# Minibinder design against N(4)-acetylcytidine amidohydrolase

The target was N(4)-acetylcytidine amidohydrolase from Gammaproteobacteria.

Target sequence: MYSCITFFQRLERSILSGNKTATIRDKSDSHYLVGQMLDACTHEDNRKMCQIEILSIEYVTFSELNRAHANAEGLPFLFMLKWIVRKIYPTSNDLFFISFRVVTIDIL

Starting binder sequence: SEERERRRARIIQLERQLEAEMKDLDKEYKAFKRRNGDGSSEERKELLKRLLDRMFDIAEELMRYDAAAAAEFEQ

Folding the sequences together gives this model.
Amino acid sequence: MYSCITFFQRLERSILSGNKTATIRDKSDSHYLVGQMLDACTHEDNRKMCQIEILSIEYVTFSELNRAHANAEGLPFLFMLKWIVRKIYPTSNDLFFISFRVVTIDIL
Amino acid sequence: SEERERRRARIIQLERQLEAEMKDLDKEYKAFKRRNGDGSSEERKELLKRLLDRMFDIAEELMRYDAAAAAEFEQ
């Protein structure tokens, strides 16, 4: 099974530093398994940034999003998280809070 | 102290600036949808990426102030 999850390149430093430890996805991009090892790749050019391990997948509704979710996403404010989620997933209320850790760092 | 008060004032200023920027970004996104309707998924993602970059520039500055404030209080 191909195992790649994409992020905007701007988020690379936050992921590698451990400031961003989770990502929120809707049903269309939530078919991962706890313990799964994935390549984390940049959206812009599919460059591998690192490998991550999925630690948990939790169902949440949009209205249940809170400050802890925003902090895990590496965002300073809840309103930023809600704005971003609504722009990416404009009609999805059923979301998945996917927690992960960095396993390898590709320095080359 | 005066230094802590200056940092707090700057944080409040940046929060207001971020909120204003997000309102402007909403206008830009809505204008794009009106003009392009069902534009390709890739066009939509590229626009969203550019809008997020502007928002994250301000957010990263805020996070630097928060980290500095936290480090100061832990002394």

Nothing here was measured, and every structure and every effect on binding is a computed prediction.

## Both helices around target W83 and L75

In trial 1, the predicted effect of L14V and L25I on binding, judged against the starting design, was an improvement. Both substitutions put a beta-branched side chain on binder helix 1. V14 grazed target F77, where leucine had made no lasting contact, and I25 lay against target W83 as L25 had. Binder M22 lost its contact with target M80, and binder D26 stopped packing on W83, though its hydrogen bond remained. These shifts did not clearly explain the gain or single out either substitution. The pair became the current lead.

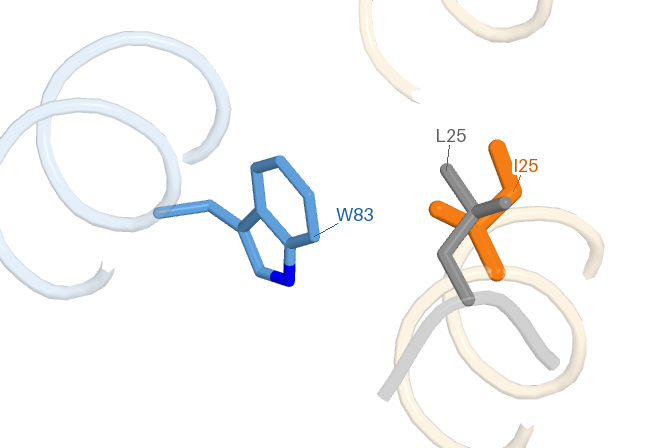
L25I beside target W83, with the old side chain in gray, the new one in orange and the target's residues in blue. Each close-up shows one of several predicted models, with close polar atoms joined by dashes; only those that persist from model to model count as bonds in the text.

The bottom line on trial 2, E15Y with F56W, was poorer predicted binding. Binder E15 had rested on target F77, while F56, on helix 2, had packed against target R10, L11, L75 and M80. The variant could not be placed reliably on the target. Larger rings may have crowded either site, but the two effects could not be separated.

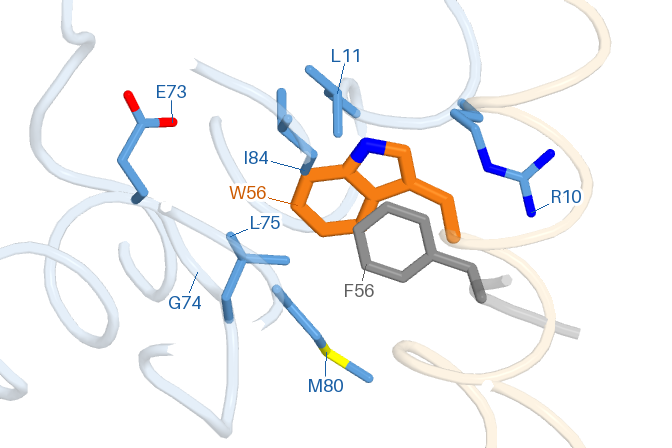
F56W among target R10, L11, L75, M80 and I84.

Trial 3 combined D26S and M55I, and the verdict was a large predicted destabilization of binding. Binder D26 had supplied a hydrogen bond to target W83 and a salt bridge to target K87, and binder M55 had lain against target M80 and I84. Serine lacks aspartate's charge, and isoleucine is shorter and stiffer than methionine. Either could have mattered, but no dependable model of the complex emerged.

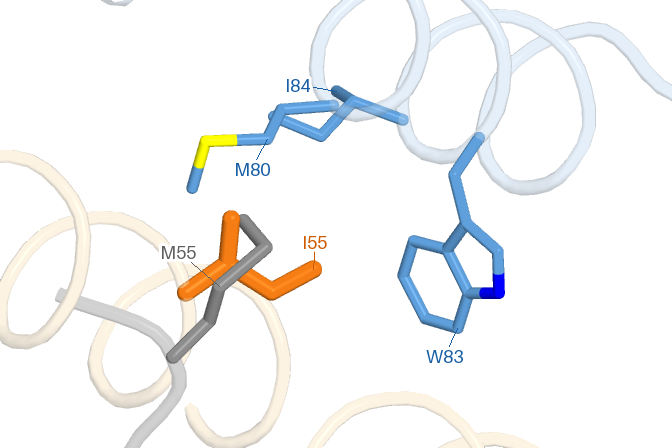
M55I next to target M80, W83 and I84.

## Helix 2 along target R10 and F8

In trial 4, the predicted effect of V14T and E60P on binding, relative to the current lead, was a reduction. Binder V14 had only brushed target F77, whereas E60 had formed a salt bridge with target R10. Proline removed that charge and, lacking a backbone NH, may also have distorted helix 2. The binding geometry was uncertain, however, and a contribution from the more polar T14 could not be excluded.

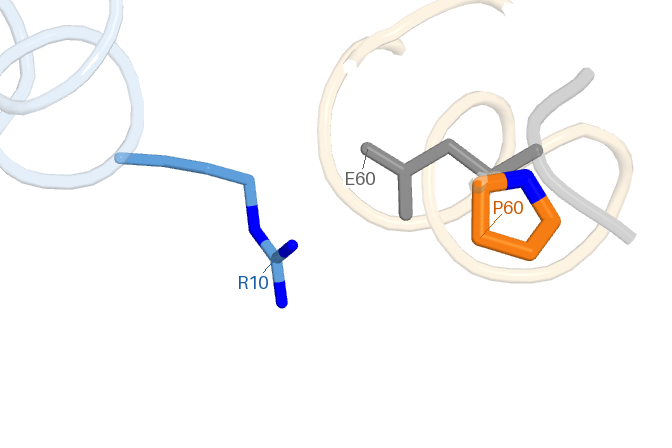
E60P near target R10.

Trial 5, L51I with F56N, came down to much poorer predicted binding. Binder L51 had packed on target W83, and F56 had covered target L11, L75 and M80 along with R10. A small polar amide would be a poor match for that largely hydrophobic patch. This remained an inference, since the variant had no trustworthy placement and carried both substitutions.

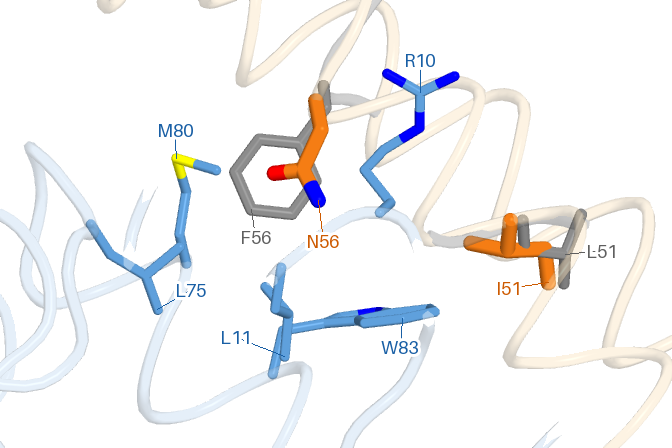
F56N and L51I with target R10, L11, L75, M80 and W83.

The change in trial 6 was K49R alone, and it was predicted to destabilize binding. Arginine kept the positive charge and packed against target F8 and E44, just as lysine had on this part of helix 2. The contacts did not account for the decline, and the current lead kept K49.

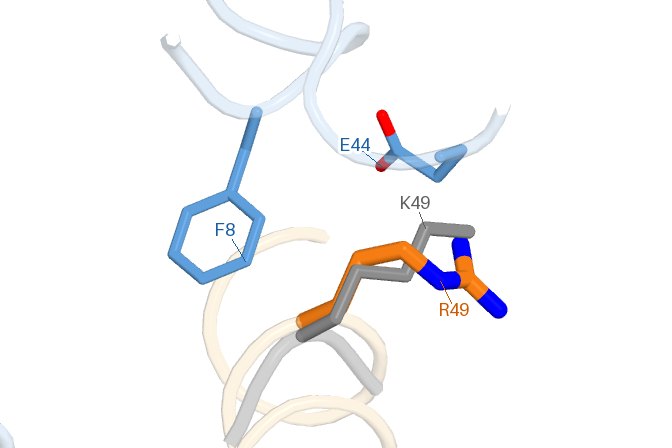
K49R beside target F8 and E44.

In trial 7, the predicted effect of D57M on binding was a large reduction against the current lead. Binder D57 had formed a salt bridge with target R10, as part of an acidic cluster with binder D53 and E60. With neutral methionine there, the complex could no longer be modelled with confidence. Because this was a single substitution, it suggested that the charge at 57 mattered even with acidic neighbors in place.

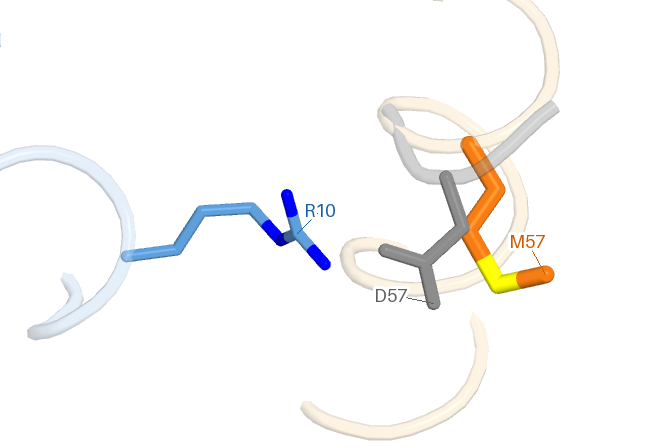
D57M near target R10.

The bottom line on trial 8, L52I, was improved predicted binding. The binder's side chain sat against target F8 and I84 both before and after. Isoleucine has leucine's size and hydrophobicity but branches closer to the backbone, so it may have fitted between these residues more closely. The contacts alone did not show why it did better. I52 joined the current lead.

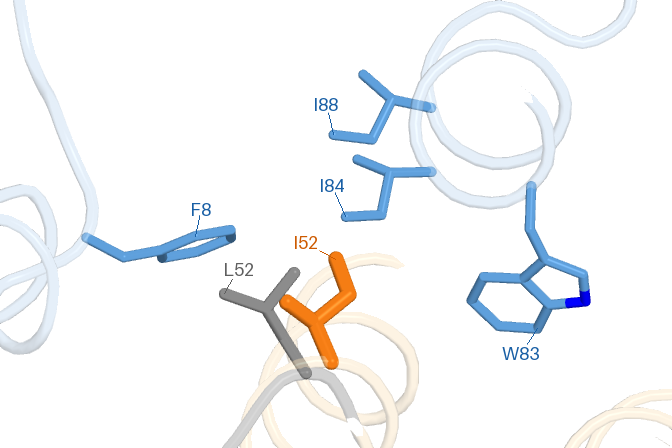
L52I among target F8, W83, I84 and I88.

## The surfaces around target F77 and E44

Trial 9 introduced E15D, which was computed to be destabilizing for binding. Binder E15 had packed on target F77 and F79, but aspartate, one methylene shorter, held no lasting contact. Along helix 1, V14, L18 and E19 lost contacts with target F77, M80 and F79, respectively, while binder A59 picked up F77 and M80. The charge was unchanged, so glutamate's reach probably helped seat helix 1 on the two rings.

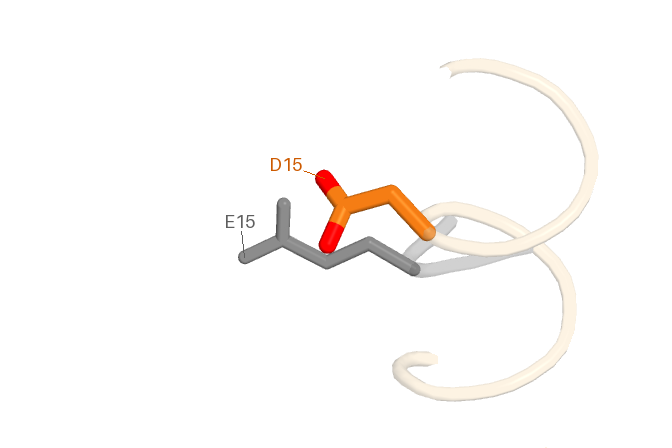
E15D, with the old binder laid onto the new pose and no target residue close enough to be drawn.

In trial 10, the predicted effect of K49F on binding, judged against the current lead, was a large reduction. In that lead, binder K49 packed on target F8 and E44 and formed a salt bridge with E44. Phenylalanine kept F8 but traded E44 for target H43. Elsewhere, binder L51 lost target W83, while binder D53 and A59 gained packing on target R10 and M80, respectively. The ring apparently could not replace a flexible, positive side chain beside the acidic E44.

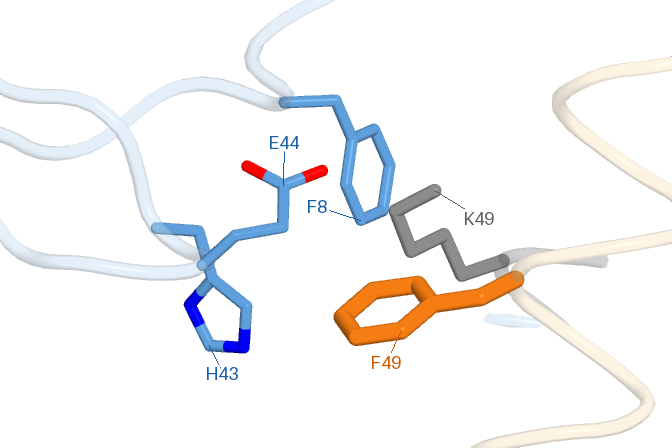
K49F with target F8, H43 and E44.

For trial 11, A59L, the bottom line was better predicted binding. The small alanine on helix 2 had made no steady contact in the current lead, whereas leucine reached target P76 and M80. Binder M63 gave up its own contact with P76. Leucine probably filled hydrophobic space that alanine had left open, and the substitution was carried forward.

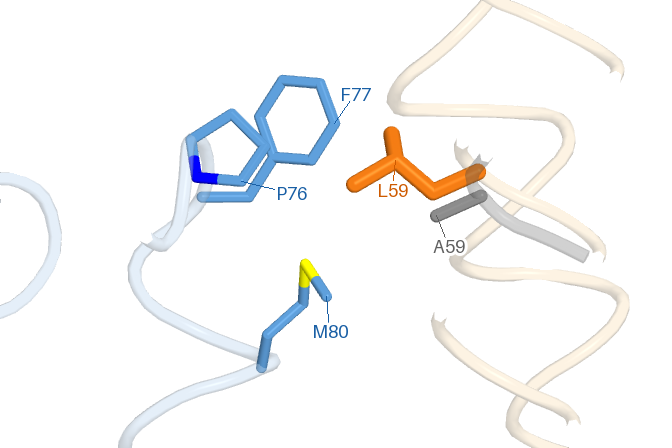
A59L beside target P76, F77 and M80.

Trial 12 paired K45M with K49R, and the verdict was a predicted stabilization of binding. Binder K45 had not engaged the target consistently, but methionine packed on target F8. R49 kept the packing on target F8 and E44, though without lysine's salt bridge. Since K49R alone had done worse in trial 6, M45 was a plausible source of the gain. It was never tested alone, however, and the lead had since acquired I52 and L59. Both substitutions entered the current lead.

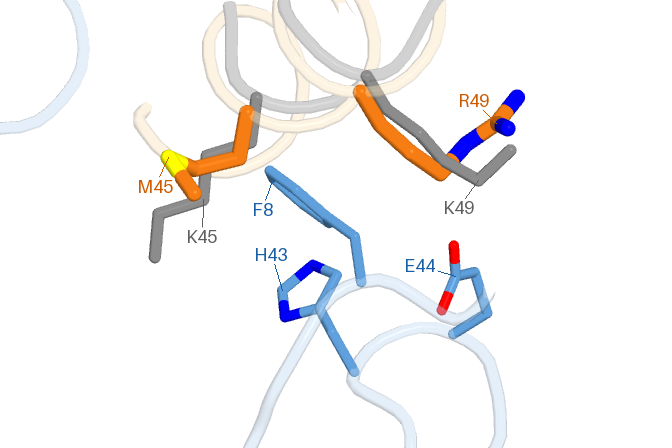
K49R and K45M with target F8, H43 and E44.

## The target F79 face and the length of helix 2

In trial 13, the predicted effect of E19K and F56L on binding, relative to the current lead, was roughly neutral. Binder position 19 packed on target F79 with either charge. L56 kept the packing on target R10 and added a hydrogen bond to it from the binder's backbone, but lost phenylalanine's contacts with target L11 and L75. An aromatic ring at 56 thus seemed dispensable in this pairing. The current lead stayed as it was.

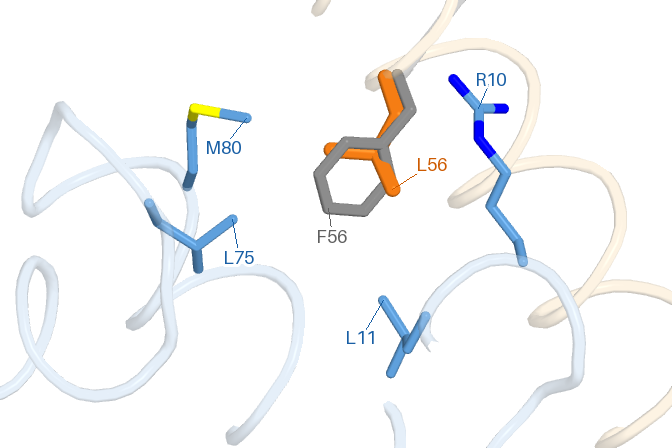
F56L among target R10, L11, L75 and M80.

Trial 14, F73L, amounted to essentially unaffected predicted binding. This position lay near the binder's C terminus, and neither side chain made a lasting contact with the target. Exchanging hydrophobic residues outside the contact surface would be expected to matter little, and F73 was retained.

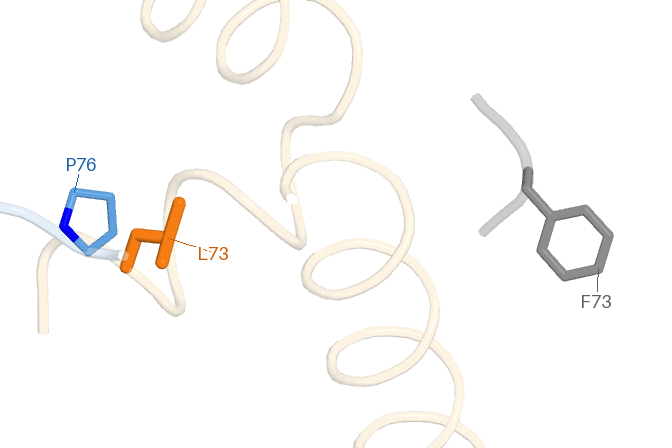
F73L near target P76, with the old binder laid onto the new pose.

The changes in trial 15 were E15D and D53E, predicted together to be strongly destabilizing for binding. Binder D15 held target F77 but lost F79. Binder D53 had met target R10 through packing, a salt bridge and a hydrogen bond from its own backbone, and E53 kept only the packing. Binder F56 gained a backbone hydrogen bond to R10, while L59 lost target M80. E15D had already been unfavorable alone, so D53E's share was uncertain, although its extra length may have misplaced the carboxylate.

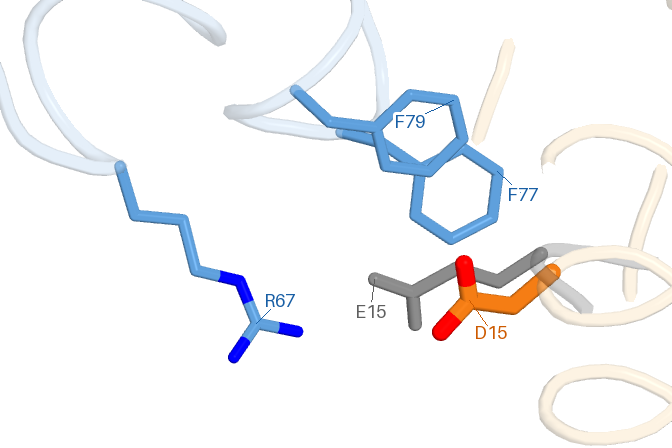
E15D with target R67, F77 and F79.

In trial 16, the predicted effect of E19K and M22V on binding was about neutral against the current lead. Binder K19 stayed on target F79, and the smaller V22 still reached target F79 and W83, as methionine had. Binder M55 lost its contact with target I84. A shorter hydrophobic residue seemed adequate at 22, but the pair was not adopted.

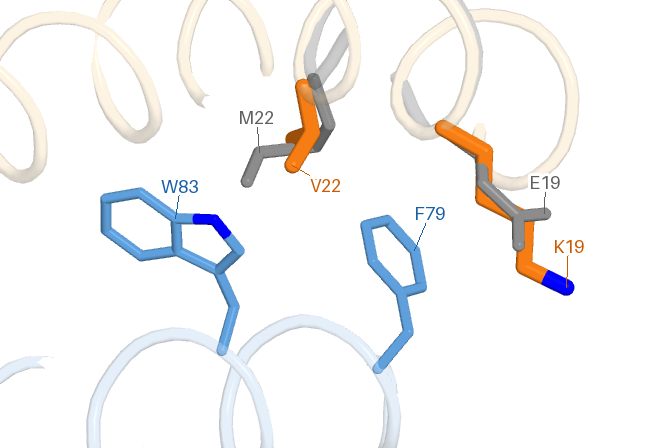
M22V and E19K beside target F79 and W83.

The bottom line on trial 17, E19K alone, was no real change in predicted binding. Lysine packed on target F79 as glutamate had, suggesting that the contact relied on the side chain's aliphatic stem more than its charge. This also made it less likely that E19K had masked large effects of F56L or M22V. The current lead kept E19.

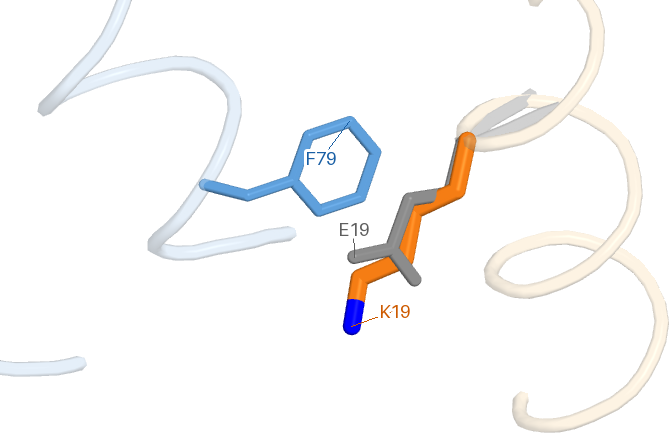
E19K against target F79.

Trial 18 brought together L18I and R49V, with a verdict of sharply destabilized binding in the prediction. Binder I18 retained leucine's contacts with target F77, F79 and M80, and V49 still touched target F8 and E44. Binder M45 even gained target H43, and F56 a backbone hydrogen bond to target R10. The contacts therefore explained little. Losing the positive charge near E44 would be consistent with K49F, but a poorer fit of I18 was also possible.

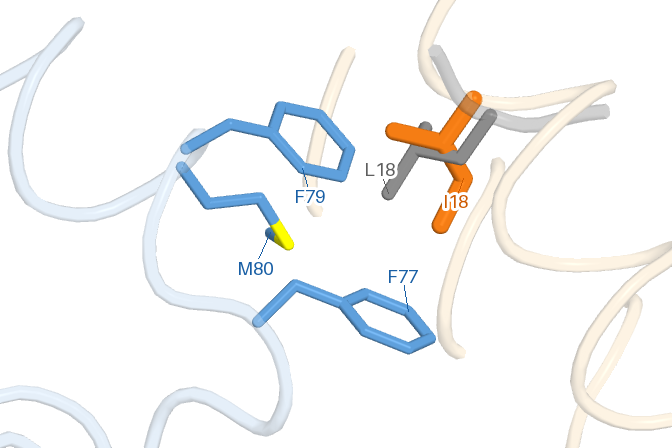
L18I among target F77, F79 and M80.

In trial 19, the predicted effect of E15F and R49H on binding, judged against the current lead, was a large reduction. Binder F15 kept target F77 and F79, but binder L18 and E19 both lost F79, perhaps displaced by the new ring. H49, shorter than arginine and mostly uncharged, held target F8 but exchanged E44 for H43, as phenylalanine had. Either substitution could have driven the decline.

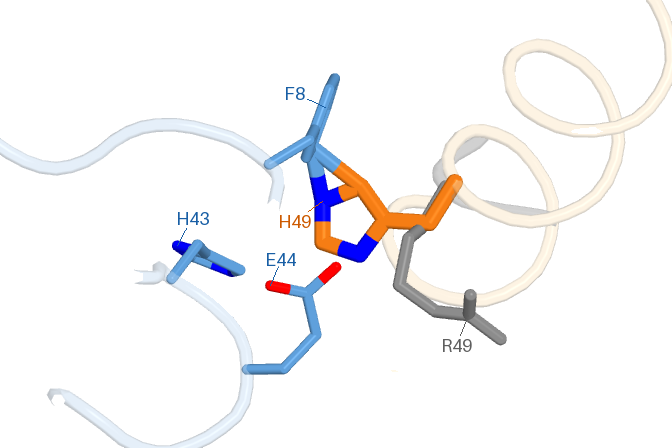
R49H with target F8, H43 and E44.

## The interface as a whole

The best design overall came from trial 12 and carried L14V, L25I, K45M, K49R, L52I and A59L. Its predicted binding was far better than that of the starting design, and its interface was modelled with confidence.

Final binder sequence: SEERERRRARIIQVERQLEAEMKDIDKEYKAFKRRNGDGSSEERMELLRRLIDRMFDILEELMRYDAAAAAEFEQ

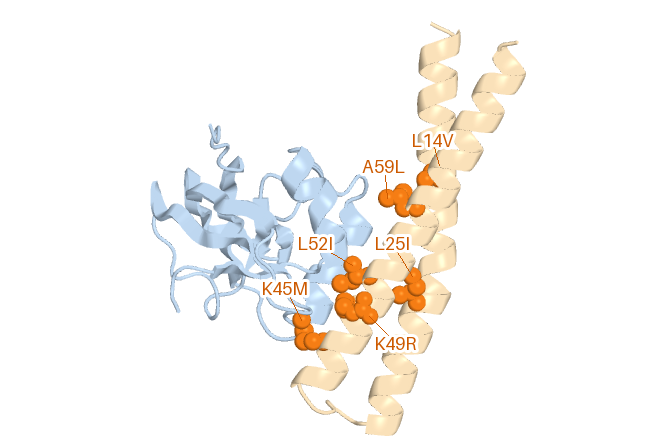
The whole final complex, with the target in pale blue, the binder in pale orange and the side chains that differ from the start as orange spheres.

The predictions favored broad hydrophobic coverage of the target. On helix 1, binder V14, L18, M22 and I25 ran across target F77, F79, M80 and W83. On helix 2, binder L48, L51, I52 and M55 lay along target M80, W83, I84 and I88, with I52 and M45 also reaching F8. The clearest individual gains came from isoleucine at 52 and from leucine at 59, against target P76 and M80. Binder position 56, facing target L11 and L75, appeared to suit phenylalanine or leucine, whereas tryptophan and asparagine fared worse in paired trials.

Around that core, the predictions favored acidic residues at binder positions 53, 57 and 60 for target R10, with the firmest evidence at 57. They also favored keeping binder D26 against target W83 and K87, though it was only changed in a pair. Binder position 49 did best with a long, positive side chain beside target F8 and E44, and arginine came out ahead only alongside M45. At 15, glutamate outperformed aspartate, and neither variant carrying an aromatic residue there matched it. Binder positions 19 and 73 tolerated the substitutions tried, as did 22 within a pair. The main things the predictions argued against were removing the charge at 57 or 49, shortening the side chain at 15 and, less certainly, placing proline within helix 2.